# Side-chain requirements of a nanobody interface with a DUF3303 protein

Target, a DUF3303 domain-containing protein from Sulfolobaceae: MKVIVIHQWEDNQKDAVNNFFTQLIDMTKQKKLPKGMKLEKISIANDSKIAICEWDVDNLDLLMQAAKQFNISWKITPIVPQTLYEHKSFF

Starting nanobody: EVQLVESGGGLVQAGGSLRLSCAASGSTFGIYSMGWYRQAPGKQRVVVASITIFGDTTYSNSVKGRFTISRDNAKNTVYLQMNSLKPEDTAVYYCWLETVRGRYYWGQGTQVTVSS

Here is the predicted structure of the unmutated complex.
Amino acid sequence: MKVIVIHQWEDNQKDAVNNFFTQLIDMTKQKKLPKGMKLEKISIANDSKIAICEWDVDNLDLLMQAAKQFNISWKITPIVPQTLYEHKSFF
Amino acid sequence: EVQLVESGGGLVQAGGSLRLSCAASGSTFGIYSMGWYRQAPGKQRVVVASITIFGDTTYSNSVKGRFTISRDNAKNTVYLQMNSLKPEDTAVYYCWLETVRGRYYWGQGTQVTVSS
């Protein structure tokens, strides 16, 4: 299932956020994430202090249990999106 | 650099319990797994238990059901609860960790002595 996780932080949390995303990217590259979790994309807007993670996971509880292990002190919001509109590109 | 400091070792009678602690300090970013190994006099080092950041545990057959590994990710600390101790558990117990990128660090060890 597709899950979007929104991260929102304050200026005093920036170093902790950067460390978390570095660790998450490293775990993805080393194939050290739990079975049934796939990180597909991280998008970051530093000026807005927002990041968006796109996940493909077996279930939401698996993702949230793994997230508890990372000492996240900033706001995270999991979203199970529904597509309202999508522009399809054809060759 | 990472430093590991073990504590909680000592002398205990057979059937007793001890709780080992190990705190990681310094550059503790990217810790993936933590664990314990032990070395008895004149013996090879053997792995006792390990735990990943996600809580996945492994135990040697000799300690299953008697020892419990746990960790506090906020404190970068691993624990080993040792119950029903036997004289054959007498060893120096070493804490270790592995980073996500596969670097290993280990402590100086703590002595556990189980008297009959």
């Amino acid at each position: 299932m597709k899950v979007i996780v929104i991260h929102q932080w304050e200026d005093n949390q920036k170093d902790a956020v950067n460390n978390f995303f570095t660790q998450l990217i490293d775990m993805t590259k080393q194939k050290k994430l739990p079975k049934g979790m796939k990180l597909e994309k991280i998008s970051i807007a530093n000026d807005s202090k927002i990041a968006i993670c796109e996940w493909d996971v077996d279930n939401l509880d698996l993702l949230m249990q793994a997230a508890k292990q990372f000492n996240i002190s900033w706001k995270i919001t999991p979203i199970v999106p529904q597509t309202l509109y999508e522009h399809k590109s054809f060759f | 650099e990472v430093q590991l400091v073990e504590s909680g070792g000592g002398l205990v009678q057979a059937g007793g319990s001890l709780r080992l602690s190990c705190a990681a300090s310094g550059s503790t970013f990217g810790i993936y797994s933590m664990g314990w190994y032990r070395q008895a006099p004149g013996k090879q080092r053997v792995v006792v238990a390990s735990i990943t950041i996600f809580g996945d545990t492994t135990y040697s057959n000799s300690v299953k059901g008697r020892f419990t590994i746990s960790r506090d990710n906020a404190k970068n600390t691993v624990y080993l609860q040792m119950n029903s101790l036997k004289p054959e558990d007498t060893a120096v117990y070493y804490c270790w960790l592995e980073t996500v990128r596969g670097r290993y660090y280990w402590g100086q060890g703590t002595q556990v002595t189980v008297s009959s």

The site comprised the target's helical residues Asn19, Thr22, Gln23, Asp26, Met27, Gln30, Ala66, Gln69 and Phe70, with loop residues Lys32, Leu33, Pro34 and Asn71. All three CDRs of the nanobody reached it, as did framework residue Asn73, which hydrogen-bonded to the target's Gln69. Numbering is sequential along each chain and follows no antibody scheme.

All structures were modelled, and every effect on binding should be read as a prediction, not a measurement. Each mutant was made from, and compared with, the best design at that point, termed the parent.

## Aromatic residues of CDR1 and CDR2

With Tyr32Phe in CDR1, the nanobody was predicted to grip the target about as well as the parent. Either ring lay against the target's Lys32, suggesting that the tyrosine hydroxyl added little here. Tyrosine was retained.

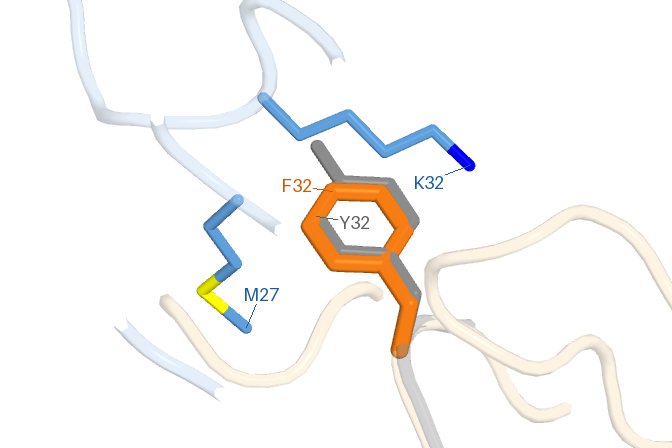
Tyr32Phe beside target Met27 and Lys32, with the old side chain gray, the new one orange and target residues blue. Only one of the repeated predictions is pictured each time, with dashes for its possible hydrogen bonds; the text follows the consensus of the predictions, so the two can differ.

With Phe54Pro in CDR2, modelled binding was far weaker. The phenylalanine had occupied a hydrophobic patch formed by the target's Met27, Leu33, Pro34, Ala66 and Phe70, whereas the mutant could not be placed reliably. Proline probably offered too little surface, and may also have distorted the loop.

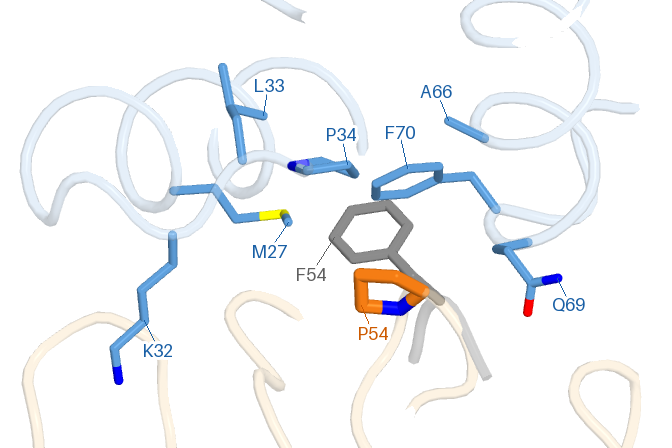
Phe54Pro near target Met27, Leu33, Pro34, Ala66 and Phe70.

Introduced into the parent, Phe54Tyr produced a loss in predicted binding. Although the ring was preserved, the pose again became uncertain. A hydroxyl is costly to bury without a hydrogen-bond partner, and this nonpolar patch may have offered neither a partner nor room.

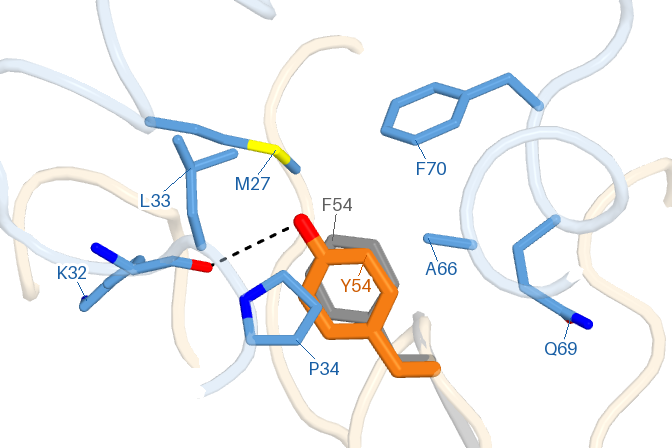
Phe54Tyr near target Met27, Leu33, Pro34, Ala66 and Phe70.

## Contacts across the three loops

After Gly30Asn, Tyr32Arg and Ile53Asp together, computed binding moved sharply downward, and no dependable complex emerged. The binder's Gly30 had only grazed the target's Gln23, but Tyr32 had rested on target Lys32, and Ile53 on target Met27 and Phe70. Arginine beside lysine and aspartate against hydrophobic side chains were both plausible liabilities, though their effects could not be separated.

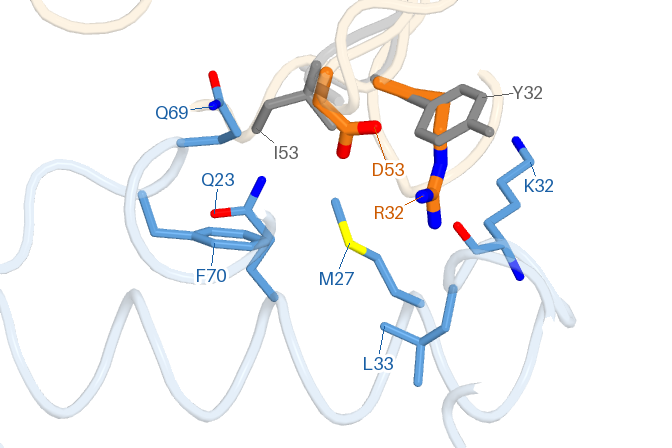
Ile53Asp and Tyr32Arg, overlaid on the parent's pose, near target Met27, Lys32 and Phe70.

Expected affinity after Phe29Gln, Gly30Asn and Phe54Gln stood far below that of the parent. The binder's Phe29 had covered the target's Asn19, Thr22 and Gln23, and Phe54 the hydrophobic patch. Replacing both rings with flexible amides presumably sacrificed much of this packing, and the mutant found no clear orientation.

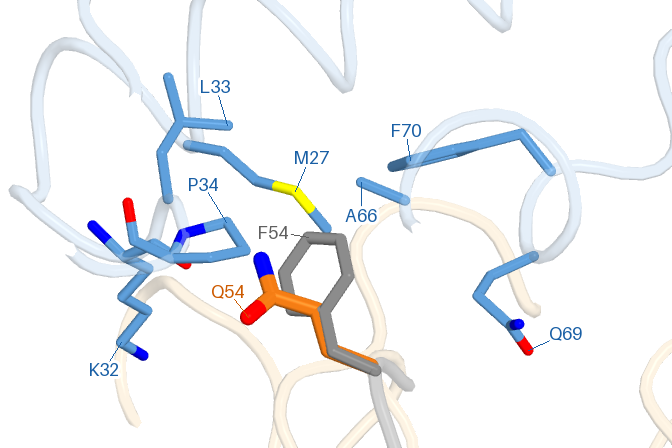
Phe54Gln, overlaid on the parent's pose, near target Met27, Leu33, Pro34 and Phe70.

With Phe29Tyr, Tyr32Lys and Gly102Leu, the binder was predicted to hold the target far less well, and its placement was unresolved. Position 29 stayed aromatic, but the target's Lys32, formerly met by a ring and brushed by Gly102 of CDR3, would have faced a like charge and a bulky leucine. Repulsion or crowding could have contributed.

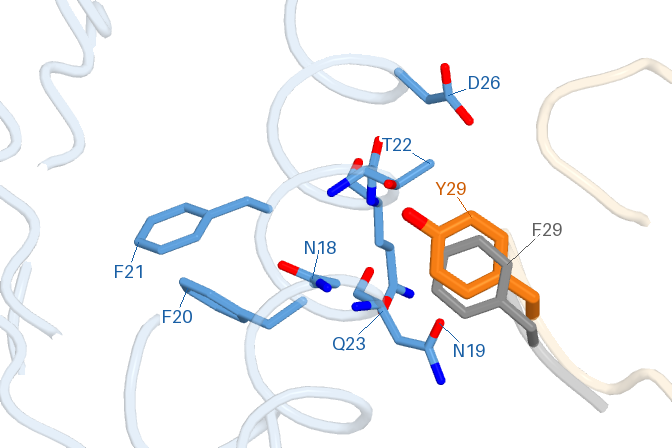
Phe29Tyr, overlaid on the parent's pose, near target Asn19, Thr22 and Gln23.

With Ile53Pro, Val100Glu and Arg101Ile in place, the model indicated much poorer binding and gave no trustworthy pose. In the parent, Val100 lay against the target's Asp26, Met27 and Gln30, with a backbone hydrogen bond to its Lys32, while Arg101 formed a salt bridge with Asp26. The mutant exchanged a positive charge near that aspartate for a negative one and also constrained CDR2, either of which might have been costly.

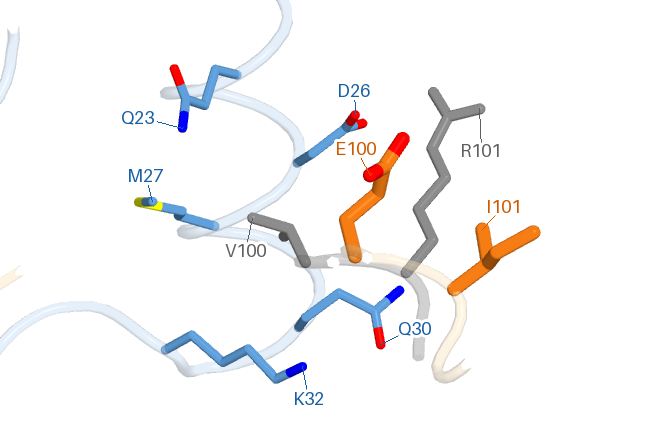
Val100Glu and Arg101Ile, overlaid on the parent's pose, near target Asp26, Met27, Gln30 and Lys32.

## The surface around target Met27

Introduced into the parent, Ile53Phe produced a large gain in predicted binding. Isoleucine had reached the target's Met27 and Phe70; phenylalanine kept both and extended to Gln23 and Gln69, while the binder's Phe54 also gained contact with Gln69. The broader ring apparently filled the space between the target's helical segments more completely. This mutant became the parent.

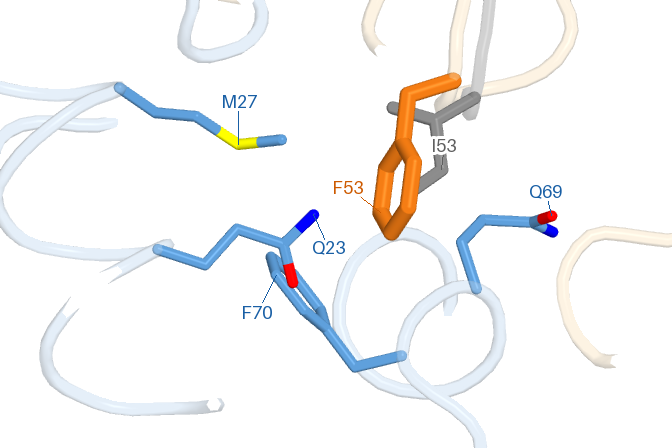
Ile53Phe among target Gln23, Met27, Gln69 and Phe70.

When Tyr32Phe was made in this new background, modelled binding moved neither up nor down. The tyrosine had by then acquired a hydrogen bond to the backbone of target Lys32. Phenylalanine lost it, and the binder's Thr99 and Val100 lost their backbone hydrogen bonds to the same lysine, but the ring touched target Met27 as well as Lys32. Packing may have offset the lost bonds, and the parent was unchanged.

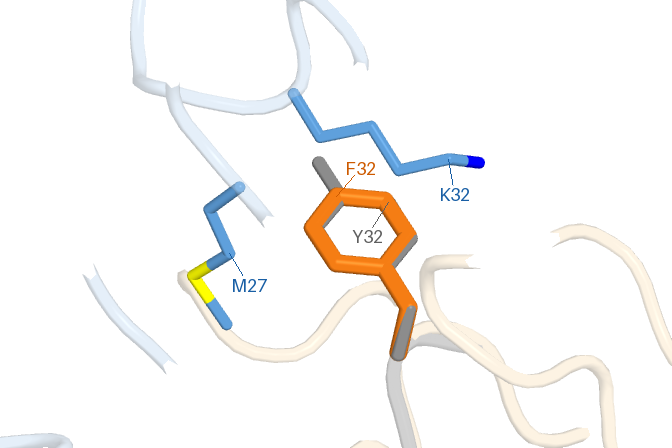
Tyr32Phe beside target Met27 and Lys32.

Computed affinity after Tyr32Lys stood far below that of the parent, with no settled binding mode. The substitution removed the ring that had supported the target's Lys32 and brought a second positive charge towards it. Since phenylalanine had been tolerated, the missing ring or the added charge was a likelier cause than the missing hydroxyl.

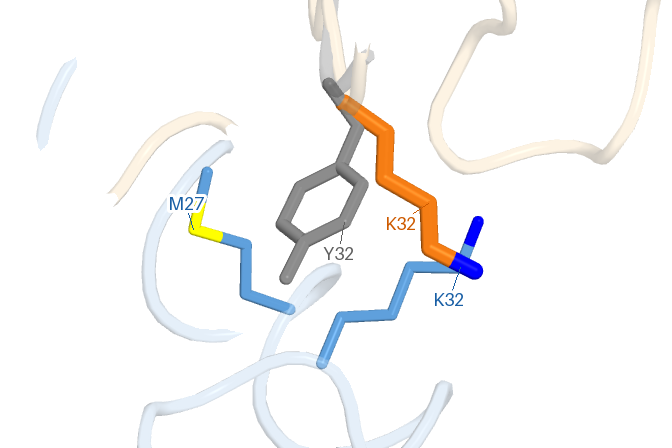
Tyr32Lys, overlaid on the parent's pose, near target Met27 and Lys32.

With Tyr32Leu, Thr52Leu and Phe53Val, the predicted grip was far weaker and the pose doubtful. The binder's Thr52 had made no consistent contact, but the two rings had spanned the target's Lys32, Gln23, Met27, Gln69 and Phe70. All the replacements were hydrophobic, suggesting that hydrophobicity could not substitute for size and shape.

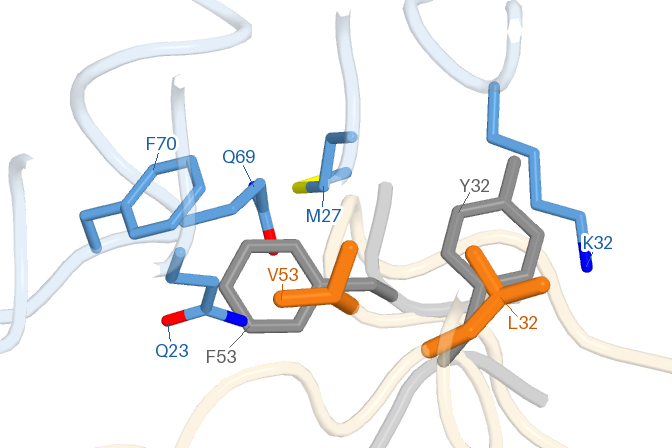
Phe53Val and Tyr32Leu near target Gln23, Met27, Lys32, Gln69 and Phe70.

With Tyr32Phe, Phe53Leu and Phe54Asn in place, binding was expected to be much worse, and the complex was poorly defined. The first substitution had been neutral alone, so suspicion fell on the loss of the adjacent CDR2 rings, which had together covered the target's Met27, Gln69 and Phe70.

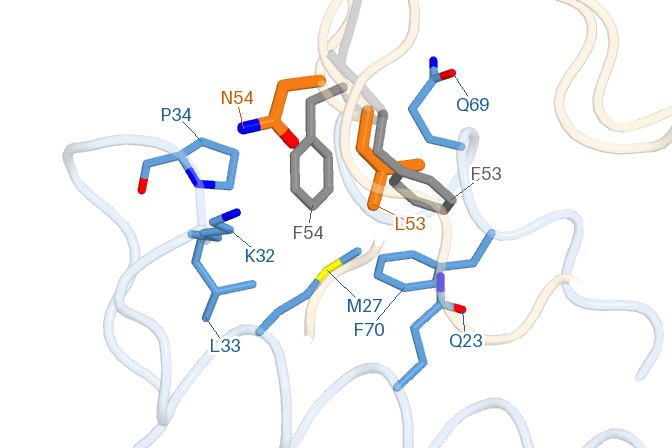
Phe54Asn and Phe53Leu, overlaid on the parent's pose, near target Met27, Leu33, Pro34 and Phe70.

Introduced alone, Phe54Met produced a large loss in predicted binding. Methionine is nonpolar and of comparable size, yet no reliable fit to the hydrophobic patch replaced that of phenylalanine. Taken with the proline and tyrosine mutants, this suggested a preference for a flat, rigid ring without a polar tip.

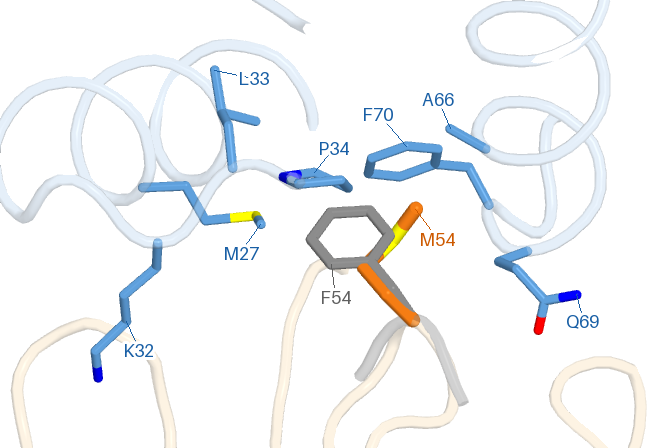
Phe54Met near target Met27, Leu33, Pro34, Ala66 and Phe70.

## CDR3 and the CDR1 edge of the site

After Val100Ile, Gly102Asp and Tyr104Asp, computed binding moved upward. Ile100 preserved valine's contacts with the target's Asp26, Met27 and Gln30, and its backbone hydrogen bond to Lys32. Asp102 formed a salt bridge with that lysine, which glycine had scarcely reached, while position 104 made no lasting contact before or after. The salt bridge was an attractive explanation, although it was not isolated. All three substitutions were carried forward.

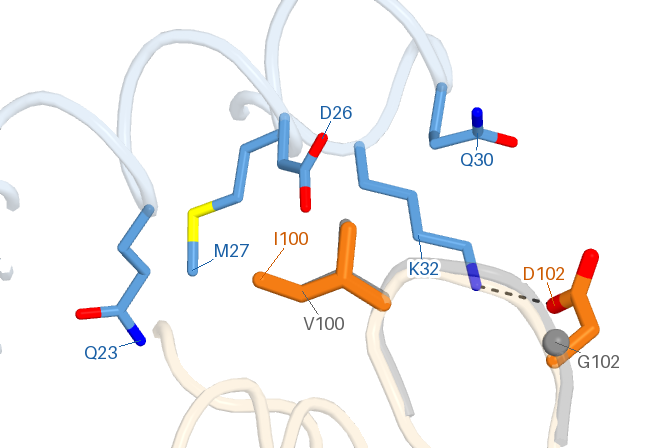
Val100Ile and Gly102Asp near target Asp26, Met27, Gln30 and Lys32.

Expected affinity after Phe29Ser, Phe53Ile and Asp102Asn stood below that of the parent. Ser29 only skimmed the target's Asn19 and Gln23, Ile53 no longer reached its Gln69, and Asn102 reduced the salt bridge with its Lys32 to a hydrogen bond. The binder's Tyr32 also lost a contact with target Met27. The decline was consistent with the earlier comparison at position 53, but could have had several sources.

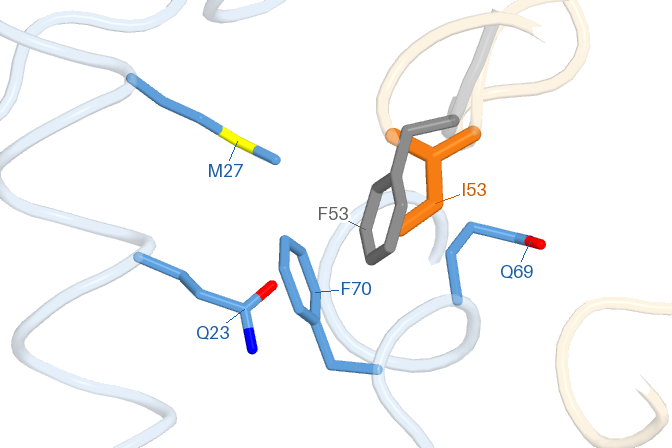
Phe53Ile among target Gln23, Met27, Gln69 and Phe70.

With Gly30Pro, the binder was predicted to grip the target far worse. Glycine had made no steady contact in this parent, whereas proline met the target's Phe20 and Gln23, and the binder's Ile100 gained contact with target Lys32. However, Phe29 lost the target's Asn19 and Thr22, and Tyr32 lost its Met27. Proline probably reshaped CDR1 at the expense of both rings.

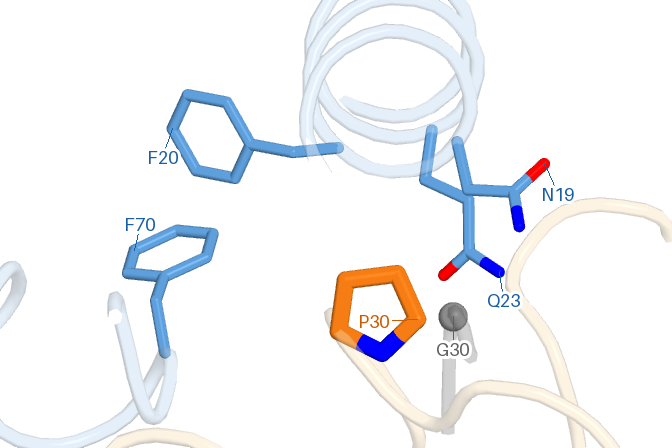
Gly30Pro near target Asn19, Phe20, Gln23 and Phe70, with the parent overlaid on the mutant's pose.

With Phe29Trp, Gly30Glu and Arg101Lys in place, modelled binding was stronger. Trp29 lay against the target's Asn19 and Gln23 but not Thr22, and Glu30 made no stable contact. Lys101 rested on target Gln30 instead of pairing with Asp26, and the salt bridge from the binder's Glu98 to target Lys32 also disappeared. These contacts did not explain the gain. The three substitutions were kept.

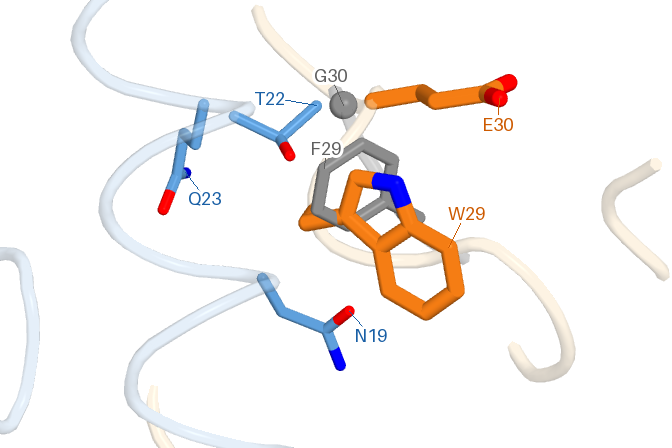
Phe29Trp and Gly30Glu near target Asn19, Thr22 and Gln23.

## The assembled interface

This last mutant was the best design overall, with a confidently modelled interface and far better predicted binding than the starting nanobody. It carried Phe29Trp, Gly30Glu, Ile53Phe, Val100Ile, Arg101Lys, Gly102Asp and Tyr104Asp.

Final nanobody: EVQLVESGGGLVQAGGSLRLSCAASGSTWEIYSMGWYRQAPGKQRVVVASITFFGDTTYSNSVKGRFTISRDNAKNTVYLQMNSLKPEDTAVYYCWLETIKDRDYWGQGTQVTVSS

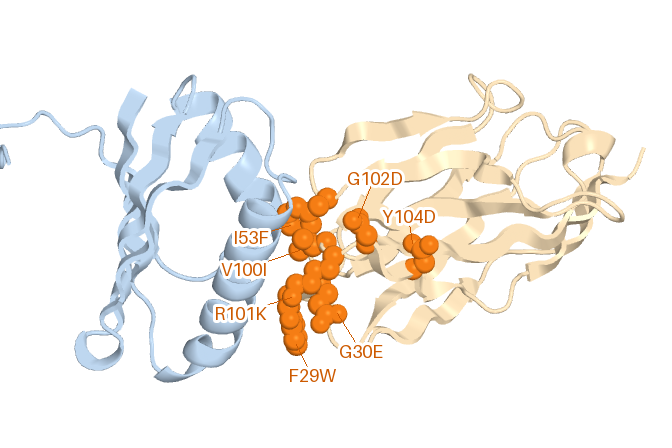
The final complex, with the target pale blue, the binder pale orange and side chains differing from the start as orange spheres.

## What the target wants from a binder

Above all, the predictions favored phenylalanine at binder positions 53 and 54, covering the target's hydrophobic surface around Met27 and Phe70. Position 32 accepted tyrosine or phenylalanine against the target's Lys32. With less direct evidence, they favored a large aromatic at 29 over target Asn19 and Gln23, a branched hydrophobic residue at 100 beside target Met27, and aspartate at 102 to pair with target Lys32. Framework Asn73 still hydrogen-bonded to target Gln69 but was never varied, and the starting salt bridges from Glu98 and Arg101 appeared dispensable in the final background.

The predictions disfavored proline, tyrosine or methionine at binder position 54, lysine at 32 and proline at 30. Smaller or polar replacements for the CDR2 rings also accompanied weaker computed binding, so the preferred arrangement was a pair of nonpolar rings at the hydrophobic patch, with an aromatic ring and a negative charge beside the target's Lys32.